The target is a PITH domain-containing protein from Agaricomycetes.

Target sequence: MDDSDVSWTPARISPPKPSDQRDQKSVLEHLDLQQLTCLNEDEEHTFKSIVSNRAKNTSGGTYLLSDVDEQLLLNITFNQTVRIRSIAIQASSLAQAPRKIKLLINRPTIGFDDFSDGEFTQEFELTEDQVQEGKRVPLRYVRFQAVNALHIFVESNHGGEDQTRIDAIDVYGTAVIGTRDLSGLKKADDE

Starting minibinder: MDEEEAIKLFSDYVEEFAKEIKEEDPDAKVEYELVVEDEDDDDDEPLMALKFLISTTKGRIYNLVGIIKEEDGELKIESVNLFIEEEDQ

A model of the two together, with the target as the first chain:
């Protein structure tokens, strides 16, 4: 009838070790810069300019600025699947710093109207010290296990300013490496 | 959330997906991994991420990542994300 008993008899892979913190590396190295977009960016202060090295921006003269209002939609596409644990968003001007954030993942097409409904992967508000110091903001990790695209909607800023500024952004997690290496799965099956 | 029940629920979903693959490759192997449970439990619904792997004999691996939620005492699949890998690449 079916041989699914062997195939479906679940062999639980060993749980992750206490080294979960070691899996929080920048995944910006996996950016697909050709597919990176940002809606409502100022043409002289673009999202691409602060991630062009596939690394966190450290230049004091380069920043992302919104154009016609305070809202931004950052669309990050990765060239391989990633798991995301946390993000960091930093702005040198608190008044223009992002405040309310809404996240979606894996949308092939997306615009501002997709954030009008109540269907988000996660939403939160950035605190002042988080945006000033660029601190890592933990995400609800369960929902970010297989991310090919991350969509960051910046809905408001801290000062009620007409424009929002982002000086640096980073995304922390891991590439999905073990699924590309069958030996890694066998090691997890040593129970 | 009842882990065994969540595994069974998603396993049933994966079995339907795997039928066509096993028709072409009867020796394809199916394995699963408990990836993570919700650590920021607030008062929101409990969540669990499960990953099933369907490994063909030709080196293709179908990865299905399911998010399982518990709503009103019933488990439901909130979302499924598929990605495909080739061995040696």
């Amino acid at each position: 009838m079916d041989d699914s008993d062997v195939s479906w008899t679940p062999a639980r892979i060993s749980p992750p070790k206490p080294s979960d913190q070691r899996d929080q590396k920048s995944v910006l190295e996996h950016l697909d810069l050709q597919q990176l977009t940002c809606l409502n960016e100022d043409e002289e202060h673009t999202f691409k300019s602060i991630v062009s090295n596939r690394a966190k921006n450290t230049s004091g003269g380069t920043y992302l600025l919104s154009d016609v209002d305070e809202q931004l939609l950052l669309n990050i596409t990765f060239n391989q699947t990633v798991r995301i644990r946390s993000i960091a968003i930093q702005a040198s001007s608190l008044a223009q710093a992002p405040r309310k954030i809404k996240l979606l993942i894996n949308r092939p097409t997306i615009g501002f109207d997709d954030f009008s409904d109540g269907e988000f992967t996660q939403e939160f508000e950035l605190t002042e010290d988080q945006v000033q110091e660029g601190k890592r903001v933990p995400l609800r990790y369960v929902r970010f296990q297989a991310v090919n695209a991350l969509h960051i909607f910046v809905e408001s800023n801290h000062g009620g300013e007409d424009q929002t500024r982002i000086d640096a952004i980073d995304v922390y997690g891991t590439a999905v490496i073990g699924t590309r290496d069958l030996s890694g799965l066998k090691k997890a099956d040593d129970e | 959330m009842d882990e065994e029940e969540a595994i069974k629920l998603f396993s049933d979903y994966v079995e339907e997906f795997a039928k066509e693959i096993k028709e072409e490759d009867p020796d394809a192997k199916v394995e699963y991994e408990l990836v993570v449970e919700d650590e920021d439990d607030d008062d929101d619904e409990p969540l669990m991420a499960l990953k099933f792997l369907i490994s063909t004999t030709k080196g293709r691996i179908y990865n299905l990542v399911g998010i399982i939620k518990e709503e009103d005492g019933e488990l439901k699949i909130e979302s499924v994300n598929l990605f495909i890998e080739e061995e040696d690449q």

Every structure here is computed, and so is every verdict on whether a substitution strengthens, weakens or preserves binding; nothing is measured.

## Round 1: I67R

Does I67R make the binder less sticky in the model? Yes, less sticky, so the starting design remains the current lead. The binder's I67, on strand 3, rests against the target's V142. With arginine there, no reliable complex emerges. A long, charged side chain probably suits neither that greasy contact nor the target's nearby R143.

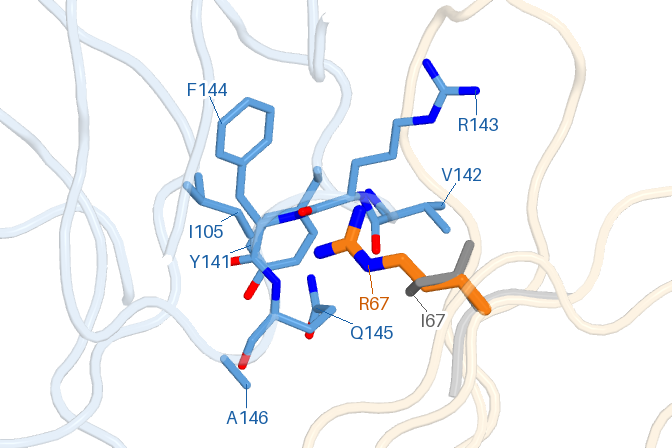
I67R overlaid on the earlier pose near target V142 and R143, with the old side chain gray, the new one orange and target residues blue. Dashes in these pictures mark polar contacts in a single prediction; the text follows the consensus of the predictions, so the two can differ.

## Round 2: L82S

Is L82S a predicted gain-of-affinity substitution? Yes, predicted affinity improves, and this becomes the current lead. On binder strand 4, L82 has no lasting target contact, whereas serine touches the target's L182. Binder Y62 and I84 also reach L182, and A18 meets the target's W8, though binder E45 loses its salt bridge to R143. The smaller side chain may let the target's tail settle closer.

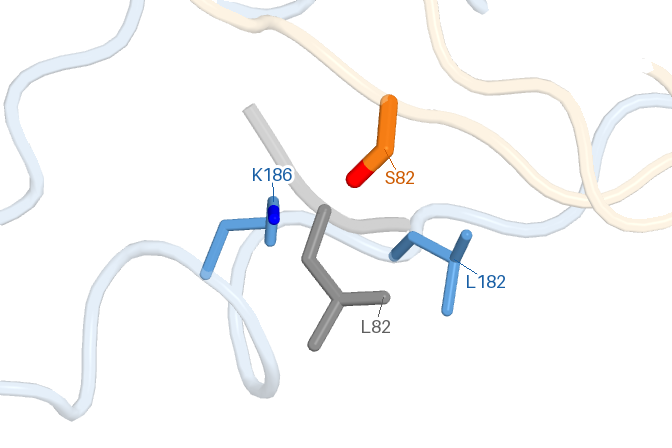
L82S with target L182 and K186.

## Round 3: S11L

Does S11L come out as a gain, a loss or a wash? A predicted loss, so it is dropped. Both serine and leucine at this helix 1 position touch the target's W8. With leucine, however, binder V14 and A18 lose W8 and V36 loses target V142, despite new contacts elsewhere. The extra bulk seems to displace the tryptophan.

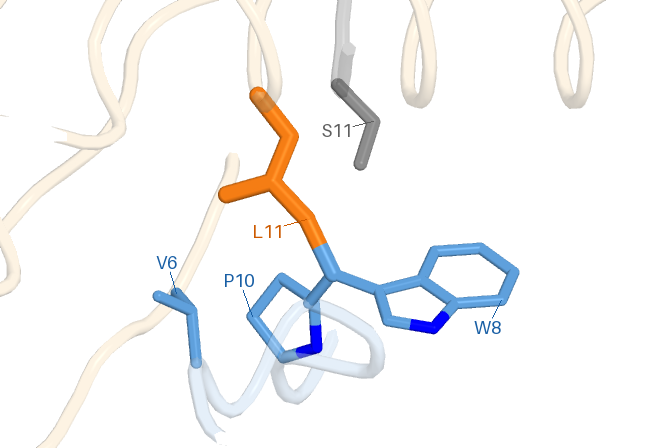
S11L with target V6, W8 and P10.

## Round 4: V65K

Does V65K improve or worsen modelled binding? It worsens it greatly and is discarded. The binder's V65, on strand 3, sits against the target's A146, and the lysine variant yields no trustworthy arrangement. Lysine likely forces a charge into a snug, nonpolar spot.

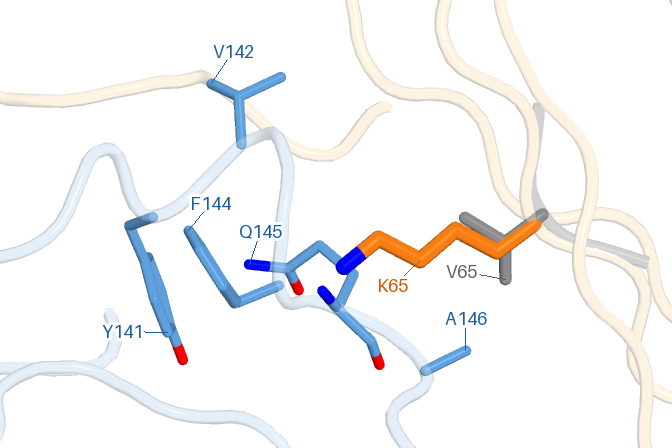
V65K overlaid on the earlier pose near target V142, Q145 and A146.

## Round 5: E85Q

Would you call E85Q a gain, a loss or neutral? A predicted gain, and it becomes the current lead. Binder E85, on strand 4, only grazes the target's V176, I177 and T179. Glutamine lies against V176 and G178 and hydrogen-bonds to the backbone of I177. Its amide can donate a hydrogen bond, which charged glutamate cannot, and that may outweigh binder Y62 and I84 slipping off target L182.

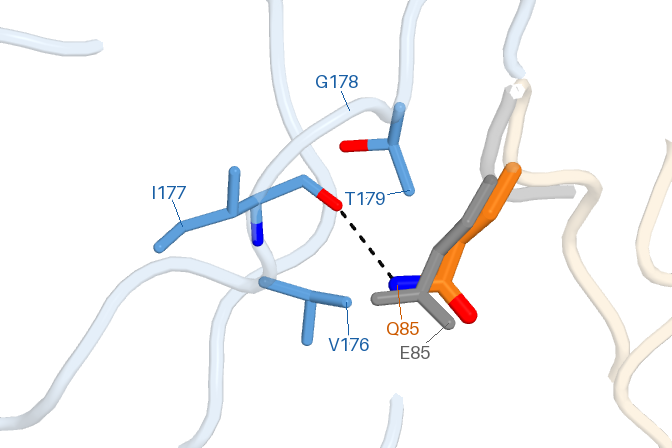
E85Q with target V176, I177, G178 and T179.

## Round 6: E15D

Is the binder expected to lose stickiness with E15D? No, it is about equally sticky, and E15 stays. On helix 1, glutamate leans on the target's W8; aspartate does too and adds a hydrogen bond. Two contacts elsewhere disappear, perhaps cancelling any benefit.

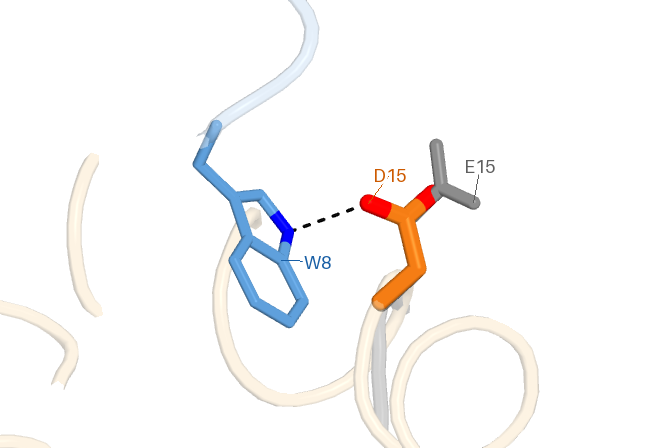
E15D with target W8.

## Round 7: L34I and D38E

Do L34I and D38E together raise computed affinity? Yes, and both join the current lead. On binder strand 1, isoleucine sits against the target's R12, which leucine only brushed. In the following loop, E38 preserves the aspartate's salt bridge to target R140 and its contact with V142, while also lying along R140. Isoleucine suits strands and glutamate reaches farther, but neither can be credited alone.

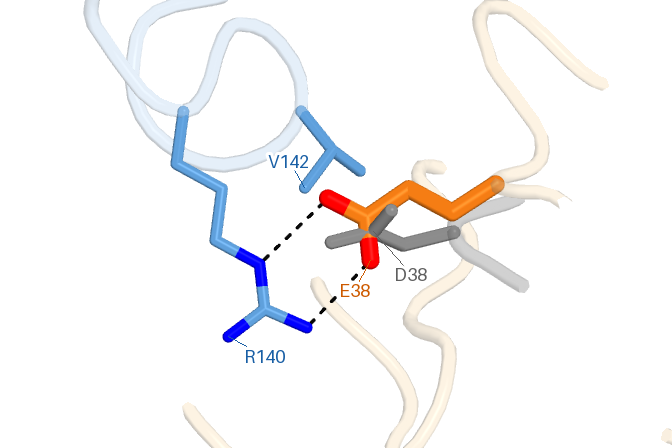
D38E with target R140 and V142.

## Round 8: A49H

Is A49H a gain, a loss or a wash? A large predicted loss, so alanine stays. The binder's A49, on strand 2, lightly touches the target's V142 and Q145. With histidine, the complex cannot be modelled with confidence. A faint contact need not mean spare room, and the ring probably does not fit.

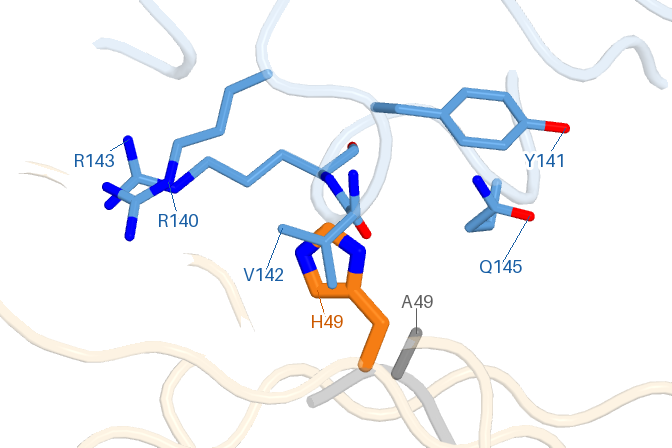
A49H overlaid on the earlier pose near target V142 and Q145.

## Round 9: E86Y

Is binding predicted to get better or worse with E86Y? Worse, and the current lead stands. Tyrosine keeps this strand 4 position's backbone hydrogen bond with the target's G178 but gives up glutamate's contact with R180, where a negative charge may help. Farther away, binder V36 loses target Y141, V142 and Q145 as its neighbour E37 engages R140 and V142, suggesting a shifted fit.

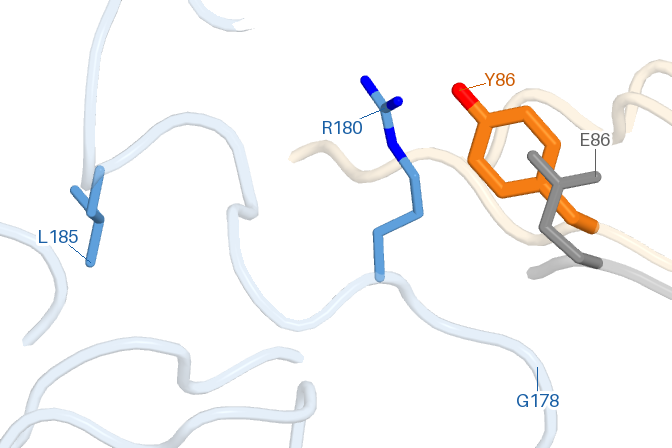
E86Y with target G178, R180 and L185.

## Round 10: Q85V

Where does Q85V land: gain, loss or neutral? It is a computed loss, so glutamine stays. Binder Q85 touches the target's V176, G178 and T179 and hydrogen-bonds to the I177 backbone; valine retains only G178. With glutamate also faring worse, this position appears to want both reach and a hydrogen-bond donor.

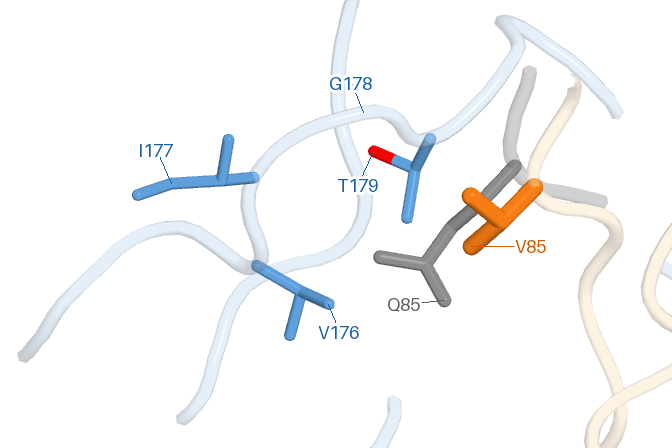
Q85V with target V176, I177, G178 and T179.

## Round 11: I34L and E78Q

Do I34L and E78Q loosen the binder's predicted grip? Yes, considerably, and neither is kept. Back as leucine, binder position 34 trades the target's R12 for P16. On strand 4, Q78 makes a hydrogen bond to target R143 where glutamate made a salt bridge. Losing the charge pair could be costly, but the two effects cannot be separated.

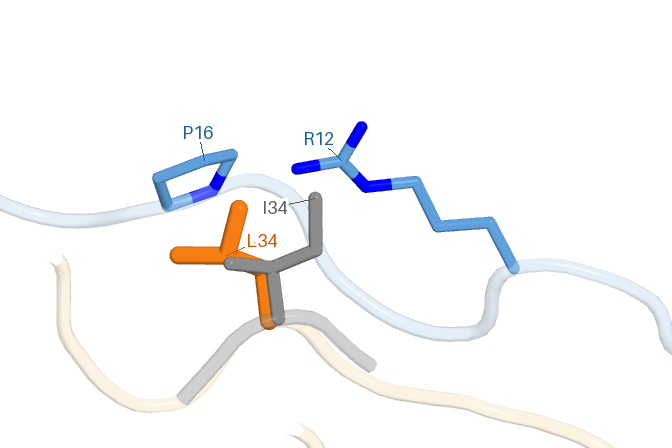
I34L with target R12 and P16.

## Round 12: P46D

Does P46D buy any predicted affinity? No, it reduces it, and proline stays. In a binder loop, P46 just skims the target's R140. Aspartate finds no steady partner, and binder E38 and D44 stop lying against R140. Proline's rigidity may be holding this already acidic loop in shape.

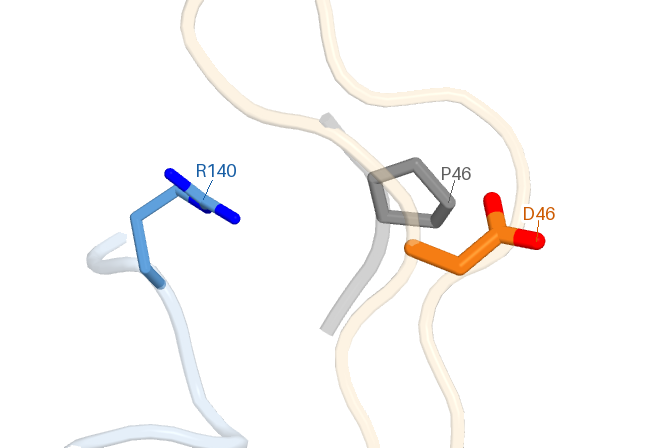
P46D with target R140.

## Round 13: E15R

What about E15R: gain, loss or wash? A predicted wash, leaving the current lead unchanged. Arginine keeps the binder's contact with the target's W8 and adds a salt bridge to target D5. Glutamate, aspartate and arginine all perform similarly here, so charge seems to matter little.

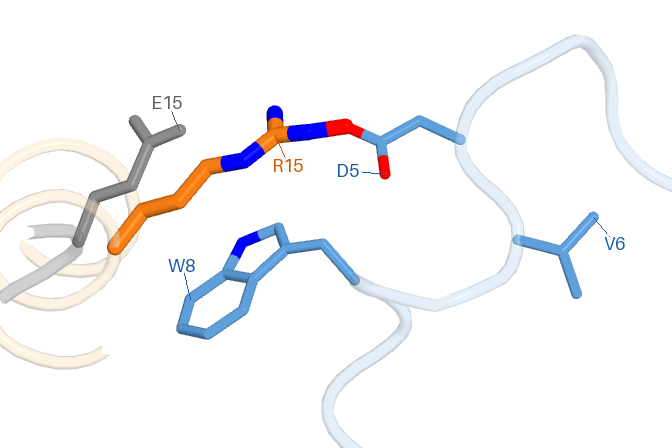
E15R with target D5, V6 and W8.

## Round 14: V36I

Does V36I help or hurt modelled binding? It helps, and it becomes the current lead. On binder strand 1, valine and isoleucine both touch the target's Y141, V142 and Q145, so the added carbon may simply fill the space better. Elsewhere, binder S82 gains a backbone hydrogen bond to target N148, while E38 and D44 no longer lie against R140.

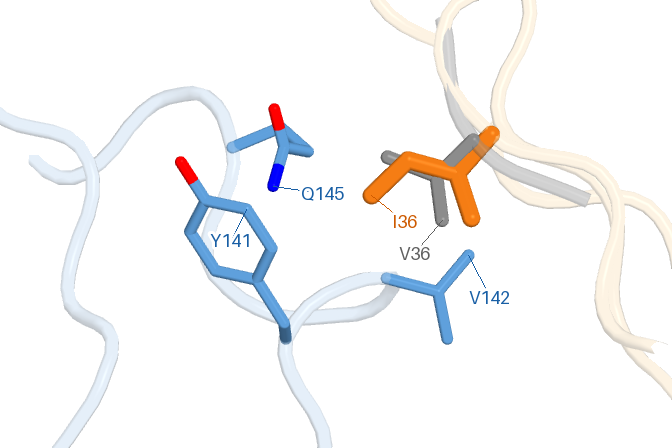
V36I with target Y141, V142 and Q145.

## Round 15: F52W and I84M

Are F52W and I84M together a gain, a loss or neutral? A large predicted loss, and both are dropped. On binder strand 2, tryptophan touches the target's P10 just as phenylalanine does. On strand 4, methionine loses isoleucine's contact with target L182. Binder I36 also parts from target Y141 and V142, and V35 from Q145, despite a few new contacts nearby. Either substitution could be responsible.

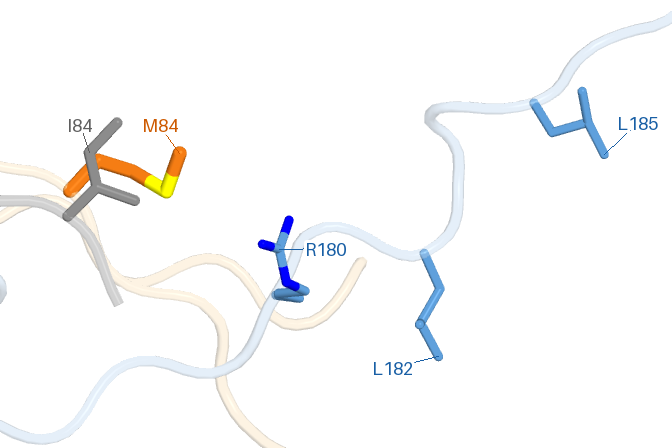
I84M with target R180, L182 and L185.

## Round 16: S11L

Does S11L, tried on the updated binder, make it less sticky in the model? Yes, much less, so serine stays. Binder S11 now hydrogen-bonds to the target's W8, and the leucine variant gives no dependable complex. Leucine's side chain cannot make that bond and, as in round 3, probably crowds the ring.

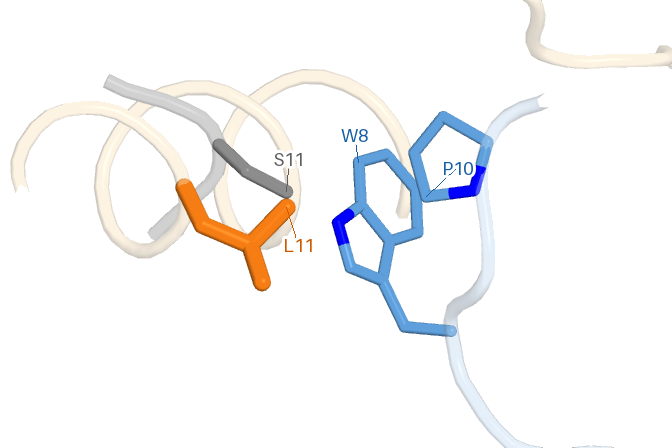
S11L overlaid on the earlier pose near target W8 and P10.

## Round 17: D42E

Does D42E increase predicted affinity? No, it is essentially unchanged, and D42 stays. Neither acid at this binder loop position holds a contact with the target, so the extra length apparently has nothing to act on.

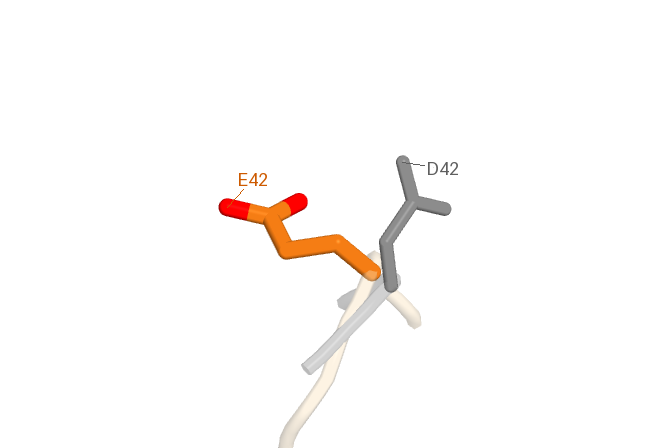
D42E, with no target residue close enough to draw.

## Round 18: E5S

Is E5S a gain, a loss or a wash? A computed wash, so it is not adopted. This helix 1 position on the binder makes no persistent target contact as glutamate or serine, which likely explains why its charge is dispensable.

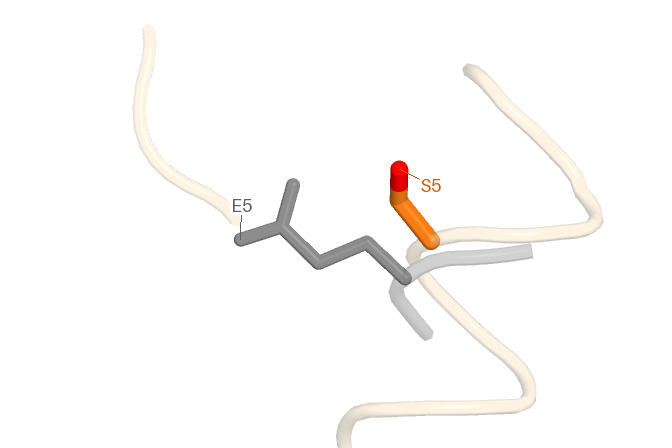
E5S, with no target residue close enough to draw.

## What this target wants

The best design comes from round 14 and carries L34I, V36I, D38E, L82S and E85Q. It is predicted to bind far better than the start, with a confidently modelled interface.

Final sequence: MDEEEAIKLFSDYVEEFAKEIKEEDPDAKVEYEIVIEEEDDDDDEPLMALKFLISTTKGRIYNLVGIIKEEDGELKIESVNSFIQEEDQ

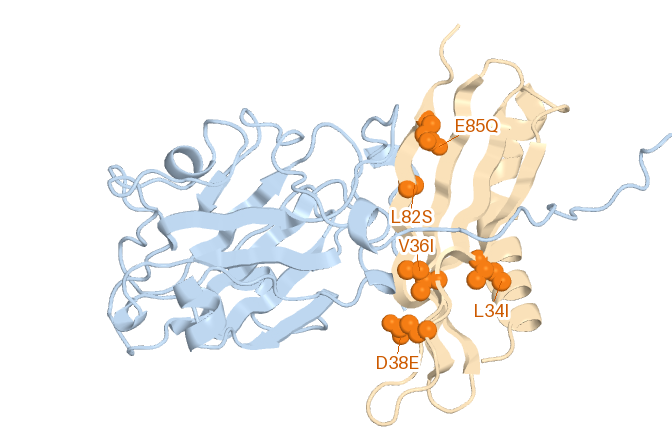
The final complex, with the target pale blue, the binder pale orange and side chains that differ from the start as orange spheres.

The predictions favor a compact, nonpolar surface against target residues 141 to 146: isoleucine at binder 36 and 67, leucine at 47, valine at 65, phenylalanine at 83 and a small alanine at 49. Around it, binder E38 and E78 pair with target R140 and R143, and proline is preferred to aspartate at 46.

Near the target's N-terminus, the models favor a small, polar S11 on the binder, which joins V14 and A18 around target W8. Binder V30 and Y32 pair backbone to backbone with target A11 and I13, while I34 and E3 meet R12. Along the target's tail, they favor a small serine at binder 82, isoleucine at 84 against target L182, glutamine at 85 to bond with the target's backbone, and glutamate over tyrosine at 86.

The substitutions to avoid, by these predictions, are long positive side chains at binder 65 or 67 and added bulk at 11 or 49. The changes tried at 5, 15 and 42 make little computed difference, even when they add a hydrogen bond or salt bridge.